# Working Through a Designed Interface: A Minibinder for a PepSY Domain

The target is a PepSY domain-containing protein from Pseudomonadota.

Target sequence: MTLLALSFGAFASTYDGECTNQPQSKWMSPADVKAKFETQGYSVGKVKTGGSCYEVYAKDKNGKKVELFVNPVDASVVGRAGKK

Starting design, a minibinder: NNNAGLSPSERRINRLLDIAIDILEELMRDPQLAEPLDMVLDMLVFIEDPAQKRRIYRRAIRRLRRIMRRATRRQRRKIRRIIRLTRRMIRLA

Folding the sequences together gives this model.
């Protein structure tokens, strides 16, 4: 409800916060993030910058699509995007 | 050696794709466009064979043109931006 006011539109889905307050000079490269997730068994299609987060578009071991919000400093998963 | 992983053209394509995805996701908030645009996003993001990039990008443009027929005037302007970005990606692929 309050979330109608909800930070609205853009962030009404599954994640609306910050992933990091560190400057981009401290961020891993998208290629390093991709490699890290591929080591874990994901097939990564794209690592995209979105505000203070990376958004990782990937398929898991079963071929299912996942969209992950990721801290760009250490590649930790902060949240998952549902269907938008 | 992160720079050794991507050619200049590949880095440019990735940048253009970032922008295109932002526009796609904005448009996907309209439920009438969400599923067809999600199919376009999947086409652009999950390319198994890099040799097929140009063919897939051309196919994505054809789908975007069909989607424009059901879009508002403002949405069509944004879809045209995606088409222009995708044409640039074809030239670089």
């Amino acid at each position: 409800m309050t979330l109608l006011a909800l930070s609205f539109g853009a962030f009404a889905s599954t994640y609306d916060g910050e992933c990091t307050n560190q400057p981009q000079s401290k961020w891993m490269s998208p290629a390093d993030v991709k490699a890290k997730f591929e080591t874990q068994g994901y097939s990564v299609g794209k690592v995209k910058t979105g505000g203070s987060c990376y958004e990782v578009y990937a398929k898991d071991k079963n071929g299912k699509k996942v969209e992950l919000f990721v801290n760009p400093v250490d590649a930790s998963v902060v949240g998952r995007a549902g269907k938008k | 050696n992160n720079n050794a992983g991507l050619s200049p053209s590949e880095r440019r394509i990735n940048r253009l794709l970032d922008i295109a995805i932002d526009i796609l996701e904005e448009l996907m908030r309209d439920p009438q466009l969400a599923e067809p645009l999600d199919m376009v996003l999947d086409m652009l993001v999950f390319i198994e064979d890099p040799a097929q990039k140009r063919r897939i990008y051309r196919r994505a443009i054809r789908r975007l043109r069909r989607i424009m027929r059901r879009a508002t005037r403002r949405q069509r302007r944004k879809i045209r931006r995606i088409i222009r970005l995708t044409r640039r990606m074809i030239r670089l692929a």

Every structure and every binding outcome below was computed by a prediction model; nothing was measured in the lab.

## 1. I21V/F46Y

The first trial joined two mutations in the starting design: I21V in helix 1 and F46Y in the loop after helix 2. The double mutant is expected to be a weaker binder, so the starting design remained the best design so far. Ile21 had packed against the target's Lys46, Lys48 and Tyr57; the shorter Val21 kept Lys48 and Tyr57 but lost Lys46. At the other site, Tyr46 still covered the target's Gly45, Tyr57, Ala58 and Lys59, and its side chain gained a hydrogen bond to the backbone of Ala58, while the contact with Lys65 was lost. The smaller side chain at position 21 may have cost useful nonpolar contact, but this trial alone could not say which mutation mattered.

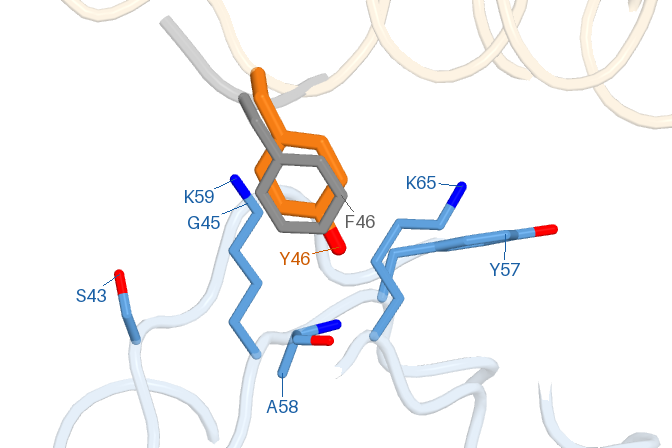
Close-up of I21V/F46Y at position 46, with the old side chain in gray, the new one in orange and the target's Ser43, Gly45, Tyr57, Ala58, Lys59 and Lys65 in blue. These views use one predicted model apiece and draw its polar contacts as dashes; some don't hold up in repeat predictions, and the text doesn't count them.

## 2. V45I

Next came V45I, near the end of helix 2. It is predicted to bind about as well as the best design so far, and it was not carried forward. Val45 had rested on the target's Gly45 and Lys46. The larger Ile45 kept both and reached Tyr57 as well. Elsewhere, however, the binder's Leu41 lost its contact with Tyr57, and its Phe46 lost Lys65. The new contact was probably offset by those losses, leaving little overall change.

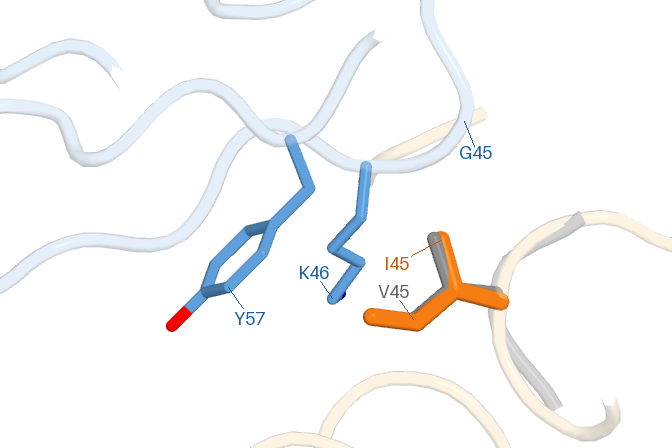
Close-up of V45I beside the target's Gly45, Lys46 and Tyr57.

## 3. E25K

The third trial tested E25K, in helix 1. The mutant is expected to be a stronger binder, and it became the best design so far, with Lys25 carried into the trials that follow. Glu25 had packed on the target's Tyr57 and hydrogen-bonded to it, but it also lay close to two target residues of the same negative charge, Glu55 and Glu67. Lys25 gave up the contacts with Tyr57 and formed a salt bridge with Glu67. Reversing the charge probably turned a repulsion into an attraction, which would suit this acidic patch of the target.

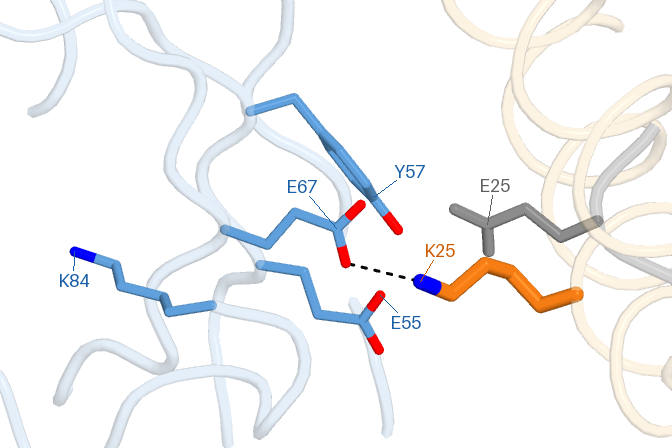
Close-up of E25K with the target's Glu55, Tyr57, Glu67 and Lys84.

## 4. K25F

Trial 4 returned to the same helix 1 position with K25F. This mutant is predicted to be a far weaker binder, and Lys25 was kept. Phe25 packed on the target's Tyr57, an aromatic neighbor that might seem welcoming, but the salt bridge with Glu67 was gone. The binder also shifted in its predicted placement, and contacts elsewhere disappeared: Ile21 no longer touched Tyr57, and Asp42 no longer packed on Lys65. An uncharged ring cannot balance the target's nearby negative charges, which may explain part of the loss.

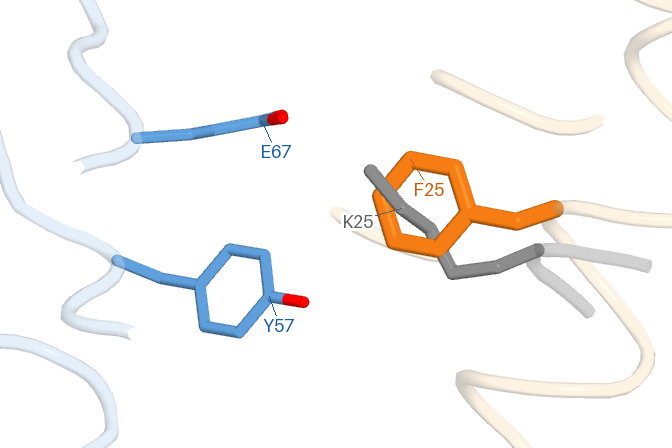
Close-up of K25F with the target's Tyr57 and Glu67.

## 5. D42S

D42S, in helix 2, changed a residue facing the target's Lys65. Its expected binding was about the same as that of the best design so far, so Asp42 stayed. Asp42 had packed on Lys65 and formed a salt bridge with it; Ser42 replaced these with a hydrogen bond. At the same time, the binder's Lys25 added a salt bridge with Glu55 and a hydrogen bond to Tyr57, and its Asn2 came to rest on Ala31. A small polar side chain can still satisfy a lysine, and the contacts gained elsewhere may have made up for the lost charge.

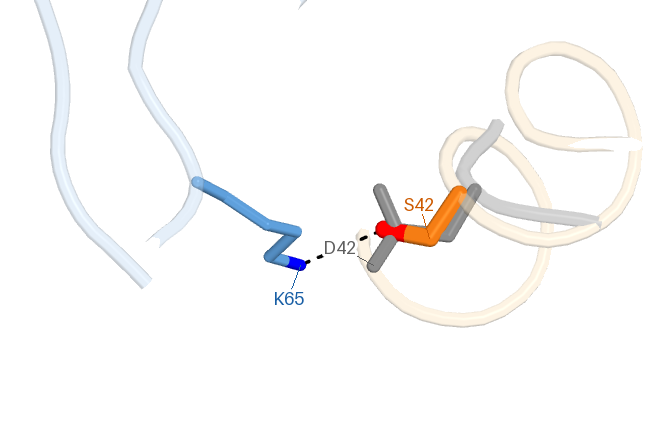
Close-up of D42S beside the target's Lys65.

## 6. R29Y

The mutation here was R29Y, toward the end of helix 1. It is expected to make no real difference to binding, and Arg29 was retained. The arginine had no lasting contact with the target, and Tyr29 managed only a marginal one with Ser13. With so little touching the target before or after, a neutral result is unsurprising.

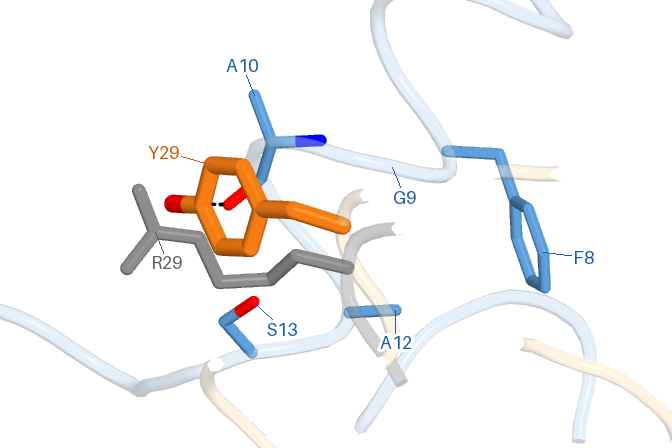
Close-up of R29Y near the target's Phe8, Gly9, Ala10, Ala12 and Ser13.

## 7. F46Y

F46Y, part of the first trial, was now tested alone in the design carrying Lys25. The modelled binding was much the same as before, and Phe46 was kept. Phe46 had packed on the target's Gly45, Tyr57, Ala58 and Lys59. Tyr46 held all of these, added Lys65, and again made a side-chain hydrogen bond to the backbone of Ala58, though the binder's predicted placement shifted. Tyrosine keeps the aromatic ring, which probably accounts for how well it was tolerated. The result also throws suspicion on I21V for the loss in the first trial, though only tentatively, because position 25 differed between the two backgrounds.

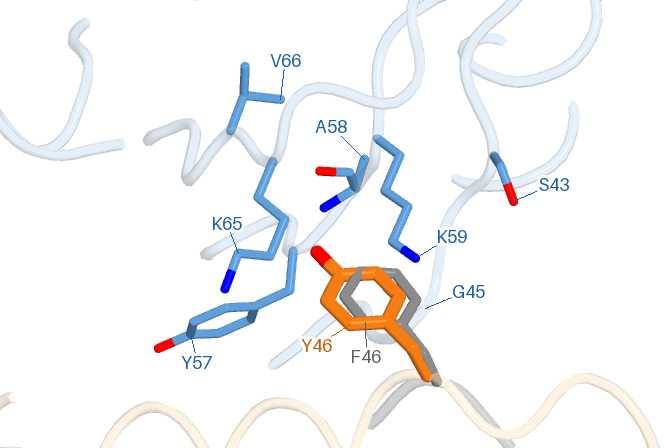
Close-up of F46Y with the target's Ser43, Gly45, Tyr57, Ala58, Lys59, Lys65 and Val66.

## 8. D38S

In helix 2, D38S replaced an acidic residue with a small polar one. The mutant is predicted to bind about equally well, and Asp38 remained in the best design so far. Asp38 had formed a salt bridge with the target's Lys65 while sitting close to the like-charged Glu67. Ser38 lost that bridge and made only a glancing contact with Lys83. The binder shifted slightly in position, its Asn1 and Asn2 picked up contacts with Lys46 and Ala31, and its Lys25 gained a salt bridge with Glu55. Removing Asp38 gave up an attraction but also relieved a repulsion, so the two effects may have roughly cancelled.

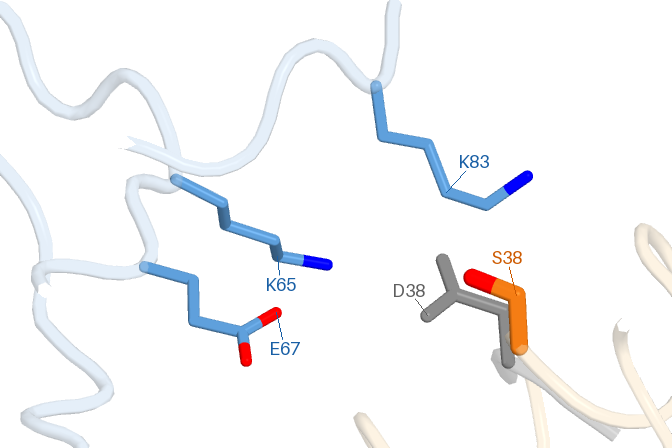
Close-up of D38S with the target's Lys65, Glu67 and Lys83.

## 9. L17S/D18S

Two neighbors in helix 1 changed together in L17S/D18S. The pair is expected to give a weaker binder, and Leu17 and Asp18 were both kept. Leu17 had packed on the target's Lys46, while Asp18 had formed a salt bridge with Lys46 and packed on Lys48. Both new serines hydrogen-bonded to Lys46, but the nonpolar packing, the salt bridge and the contact with Lys48 were gone. Ile21 also lost Tyr57, and Val45 exchanged Lys46 for Tyr57. Hydrogen bonds from small side chains were probably a poor substitute for a greasy contact plus a full charge, though the trial does not show which residue mattered more.

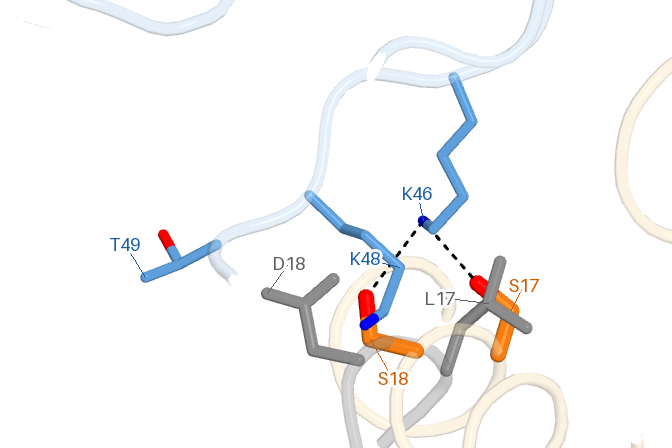
Close-up of L17S/D18S with the target's Lys46, Lys48 and Thr49.

## 10. D42I

D42I brought a nonpolar side chain to the helix 2 position where serine had been tried. This time the mutant is predicted to be a weaker binder, and Asp42 stayed in place. Ile42 still packed on the target's Lys65 but could not form a salt bridge with it. The binder moved in the predicted complex, and Asp38 lost its own salt bridge with Lys65. Ile21 lost Tyr57, Val45 traded Lys46 for Tyr57, and Lys25 gained contacts with Glu55 and Tyr57. Beside a lysine, a side chain with neither charge nor polarity is probably a poor match, whereas serine could at least hydrogen-bond.

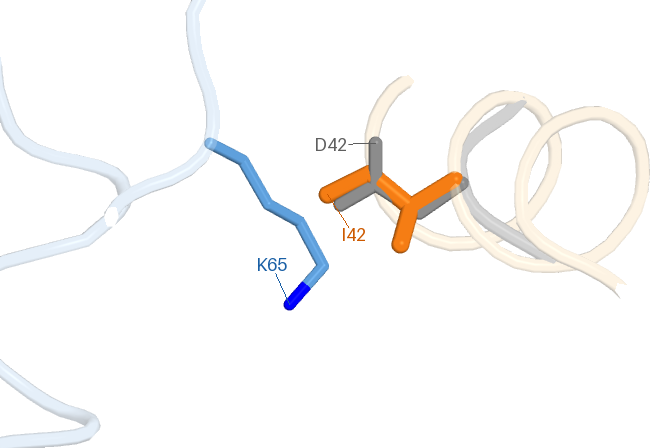
Close-up of D42I beside the target's Lys65, with the old binder laid onto the new pose.

## 11. P31Y/R74V

This trial combined P31Y, in the loop after helix 1, with R74V in helix 4. Together they are expected to leave binding essentially unchanged, and neither was adopted. None of the residues involved, old or new, had a lasting contact with the target. The only recorded gain was elsewhere, where the binder's Val45 reached Tyr57. Mutations this far from the working surface had little direct means of altering it.

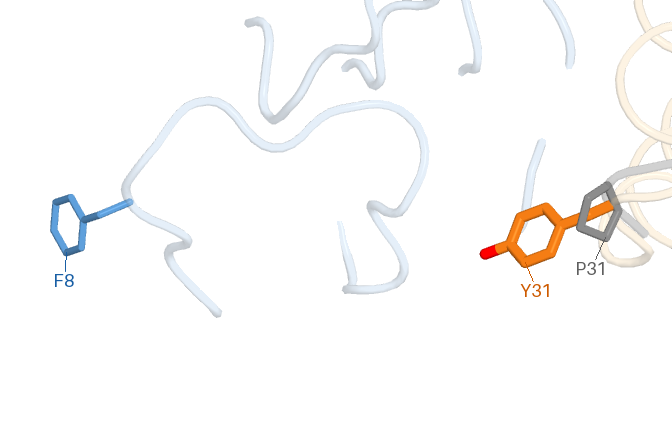
Close-up of P31Y near the target's Phe8.

## 12. K25H

Position 25 in helix 1 was tested again, this time with K25H. The histidine mutant is expected to be a weaker binder, so Lys25 was retained. His25 lost the salt bridge with the target's Glu67 and made a hydrogen bond to Tyr57 instead, while Val45 also came into contact with Tyr57. Histidine is mostly uncharged at neutral pH, so it probably answered the acidic patch less well than lysine did. The hydrogen bond to Tyr57 did not appear to compensate.

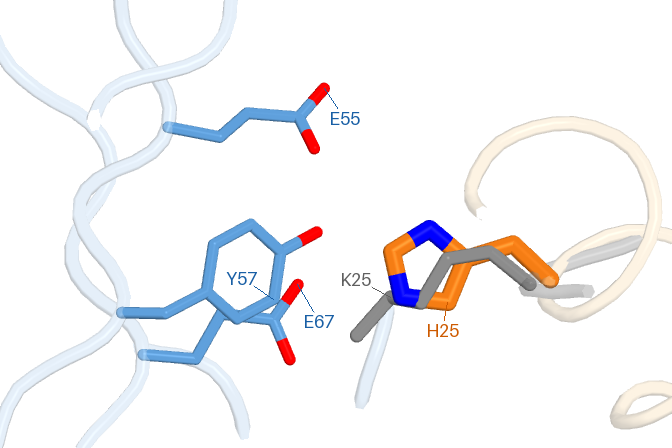
Close-up of K25H with the target's Glu55, Tyr57 and Glu67.

## 13. I21E

I21E placed an acidic side chain in the middle of the helix 1 surface. It is predicted to be a far weaker binder, and Ile21 was kept. Ile21 had packed on the target's Lys46, Lys48 and Tyr57. With Glu21, the model no longer settled on a trustworthy bound arrangement, so no new contacts can be read. Two nearby lysines might seem to invite a negative charge, but this position had worked through nonpolar packing, which glutamate probably could not replace.

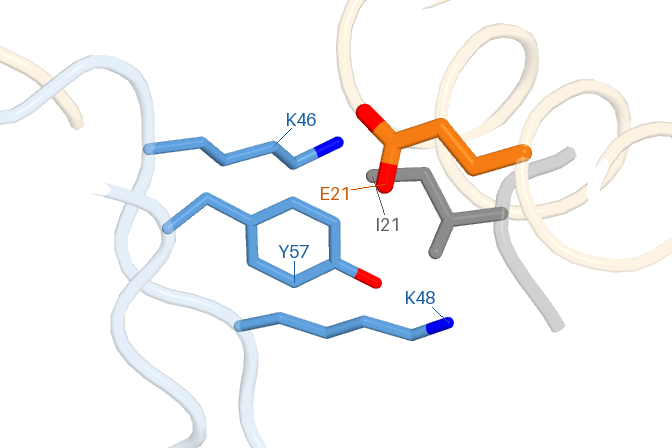
Close-up of I21E with the target's Lys46, Lys48 and Tyr57.

## 14. D38E

D38E, in helix 2, kept the negative charge but lengthened the side chain. Predicted binding held level with the best design so far, and Asp38 stayed. Glu38 lost the salt bridge with the target's Lys65 and made only a faint contact with Lys84. Elsewhere, Asn2 touched Ala31 and Lys25 gained a hydrogen bond to Tyr57. As with serine here, losing the bridge to Lys65 had no clear cost, which suggests that this position contributes modestly.

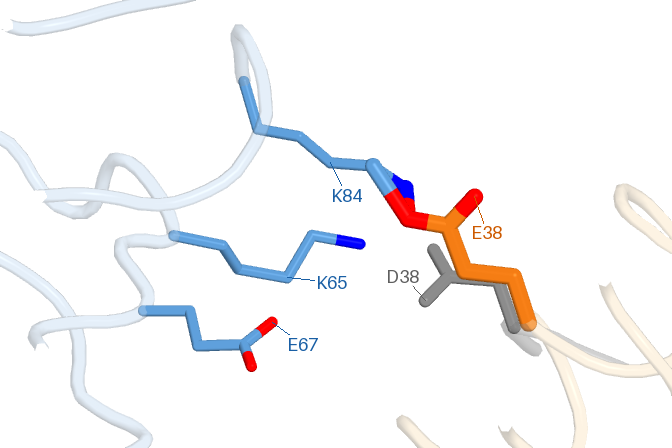
Close-up of D38E with the target's Lys65, Glu67 and Lys84.

## 15. V45T/F46L

V45T and F46L altered adjacent residues where helix 2 runs into its loop. The double mutant is expected to bind about as well as the best design so far, and neither mutation was carried forward. Thr45 kept the target's Lys46, lost Gly45 and gained Tyr57. Leu46 kept Tyr57 and Ala58, lost Gly45 and Lys59, and gained Lys65. Asp38 lost its salt bridge with Lys65. Leucine is still nonpolar, so it probably preserved much of what phenylalanine offered, although an effect of one mutation could have masked that of the other.

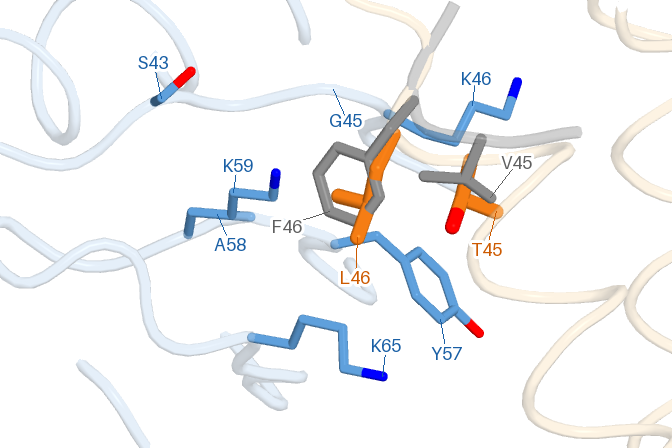
Close-up of V45T/F46L with the target's Ser43, Gly45, Lys46, Tyr57, Ala58, Lys59 and Lys65.

## 16. D22W

With D22W, a small acidic residue in helix 1 gave way to a large aromatic one. The result is predicted to be a far weaker binder, and Asp22 remained. Asp22 had formed a salt bridge with the target's Lys48; Trp22 had only a slight contact with that lysine, and the whole binder shifted. Tryptophan brings bulk but no charge, so it probably could neither replace the attraction nor fit easily into the same space.

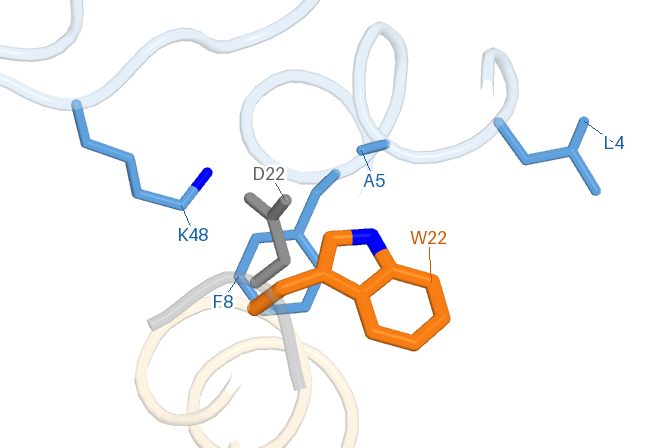
Close-up of D22W with the target's Leu4, Ala5, Phe8 and Lys48.

## 17. D22E

D22E made a gentler change at the same helix 1 position, keeping the charge and adding length. Even so, the mutant is expected to be a weaker binder, and Asp22 was kept. Glu22 preserved the salt bridge with the target's Lys48 and packed on it too, and Lys25 gained a hydrogen bond to Tyr57. But Glu22 also came close to the target's Glu55, which carries the same charge. That repulsion may explain why the longer acid did worse despite its additional contacts.

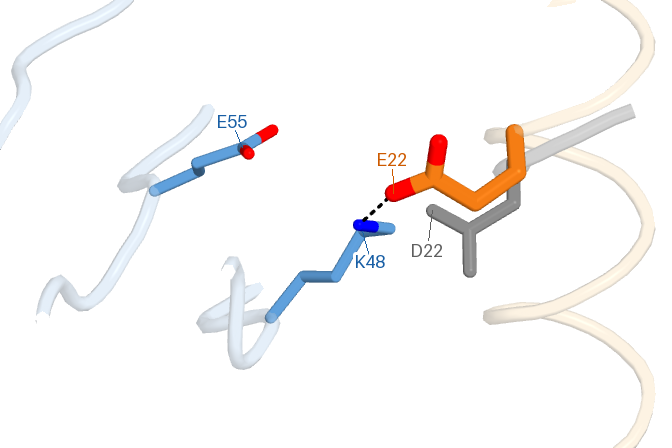
Close-up of D22E with the target's Lys48 and Glu55.

## 18. N14K/F46D

This trial paired N14K, in helix 1, with F46D, in the loop after helix 2. The double mutant is predicted to be a far weaker binder, and both original residues stayed. Asn14 had made a hydrogen bond from its backbone to the target's Lys46, and Phe46 had packed on Gly45, Tyr57, Ala58 and Lys59. With both changed, the model gave no dependable bound arrangement. Replacing a large nonpolar ring with a charged side chain is a likely contributor, but Lys14 would also bring positive charge toward Lys46, and the trial cannot separate the two.

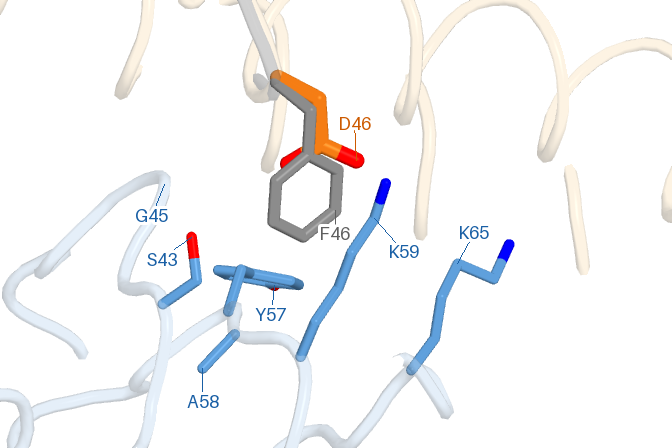
Close-up of F46D from the N14K/F46D trial, laid onto the earlier design's pose, with the target's Ser43, Gly45, Tyr57, Ala58, Lys59 and Lys65.

## 19. N14S/E35M

The next pair was N14S, in helix 1, and E35M, in helix 2. Together they are expected to give a stronger binder, and both were carried into the new best design so far. Ser14 kept the backbone hydrogen bond to the target's Lys46 and added another hydrogen bond to the same residue. Position 35 had no lasting contact with the target before or after. The extra hydrogen bond is a plausible source of the gain, but E35M was never tested apart from N14S, so its share remains unknown.

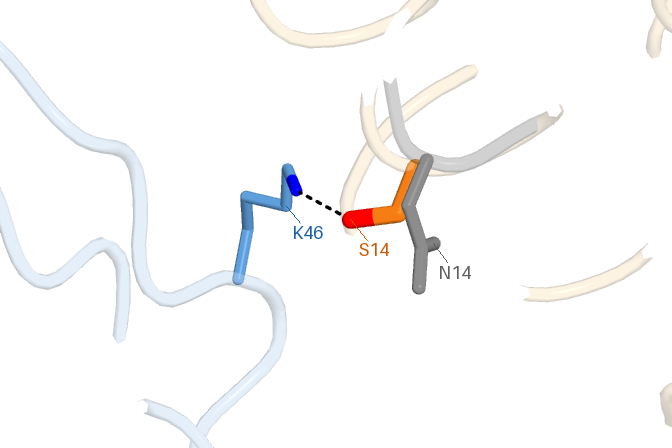
Close-up of N14S beside the target's Lys46.

## The final design

The design from trial 19 was the best overall. It differs from the starting design by N14S, E25K and E35M, and is predicted to be the stronger binder of the two.

Final design: NNNAGLSPSERRISRLLDIAIDILKELMRDPQLAMPLDMVLDMLVFIEDPAQKRRIYRRAIRRLRRIMRRATRRQRRKIRRIIRLTRRMIRLA

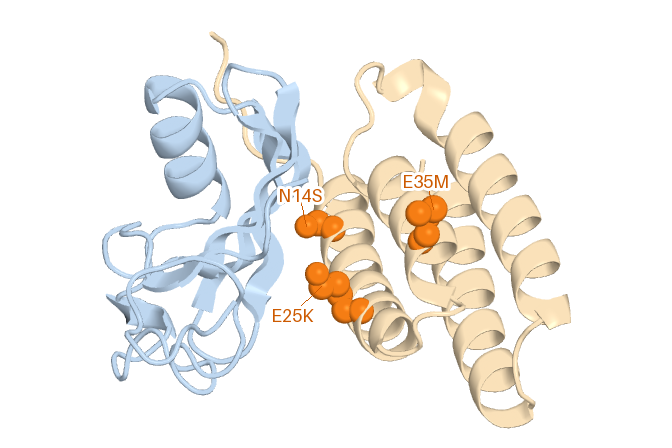
The whole final complex, with the target in pale blue, the binder in pale orange and the side chains that differ from the start as orange spheres.

## What this target wants from a binder

The predictions favor a binder whose helix 1 meets the target's lysines with acidic and nonpolar side chains in the right places. Position 22 favors aspartate, which pairs with the target's Lys48; glutamate and tryptophan both did worse there. Position 21 favors isoleucine, packed on Lys48 and Tyr57. Glutamate was strongly disfavored, and valine is doubtful, having been tried only alongside F46Y. Leu17 and Asp18 appear to matter as a pair, since they were only changed together. Serine at position 14 looks favorable for its hydrogen bonds to Lys46, with the caveat that it arrived with E35M.

Position 25 faces the target's Glu55 and Glu67 and favors a positive charge. Lysine was predicted to be better than glutamate, histidine and phenylalanine, even though each of those contacted Tyr57.

In helix 2, position 42 favors a side chain that can bond to the target's Lys65: aspartate or serine, rather than isoleucine. Position 38 is more forgiving, as serine and glutamate both matched aspartate. Position 45 accepted isoleucine, and threonine when paired with F46L. Next to it, position 46 favors a sizeable, largely nonpolar side chain over the target's Tyr57 and Ala58. Tyrosine was tolerated there on its own and leucine alongside V45T, while aspartate appeared only in a pair that fared very badly.

The predictions advise against placing negative charge near the target's Glu55 and Glu67, losing charge or polarity beside its lysines, and putting charge where nonpolar packing does the work. They also suggest that a new contact is not enough by itself: several mutations gained one and were still predicted to bind no better, or worse.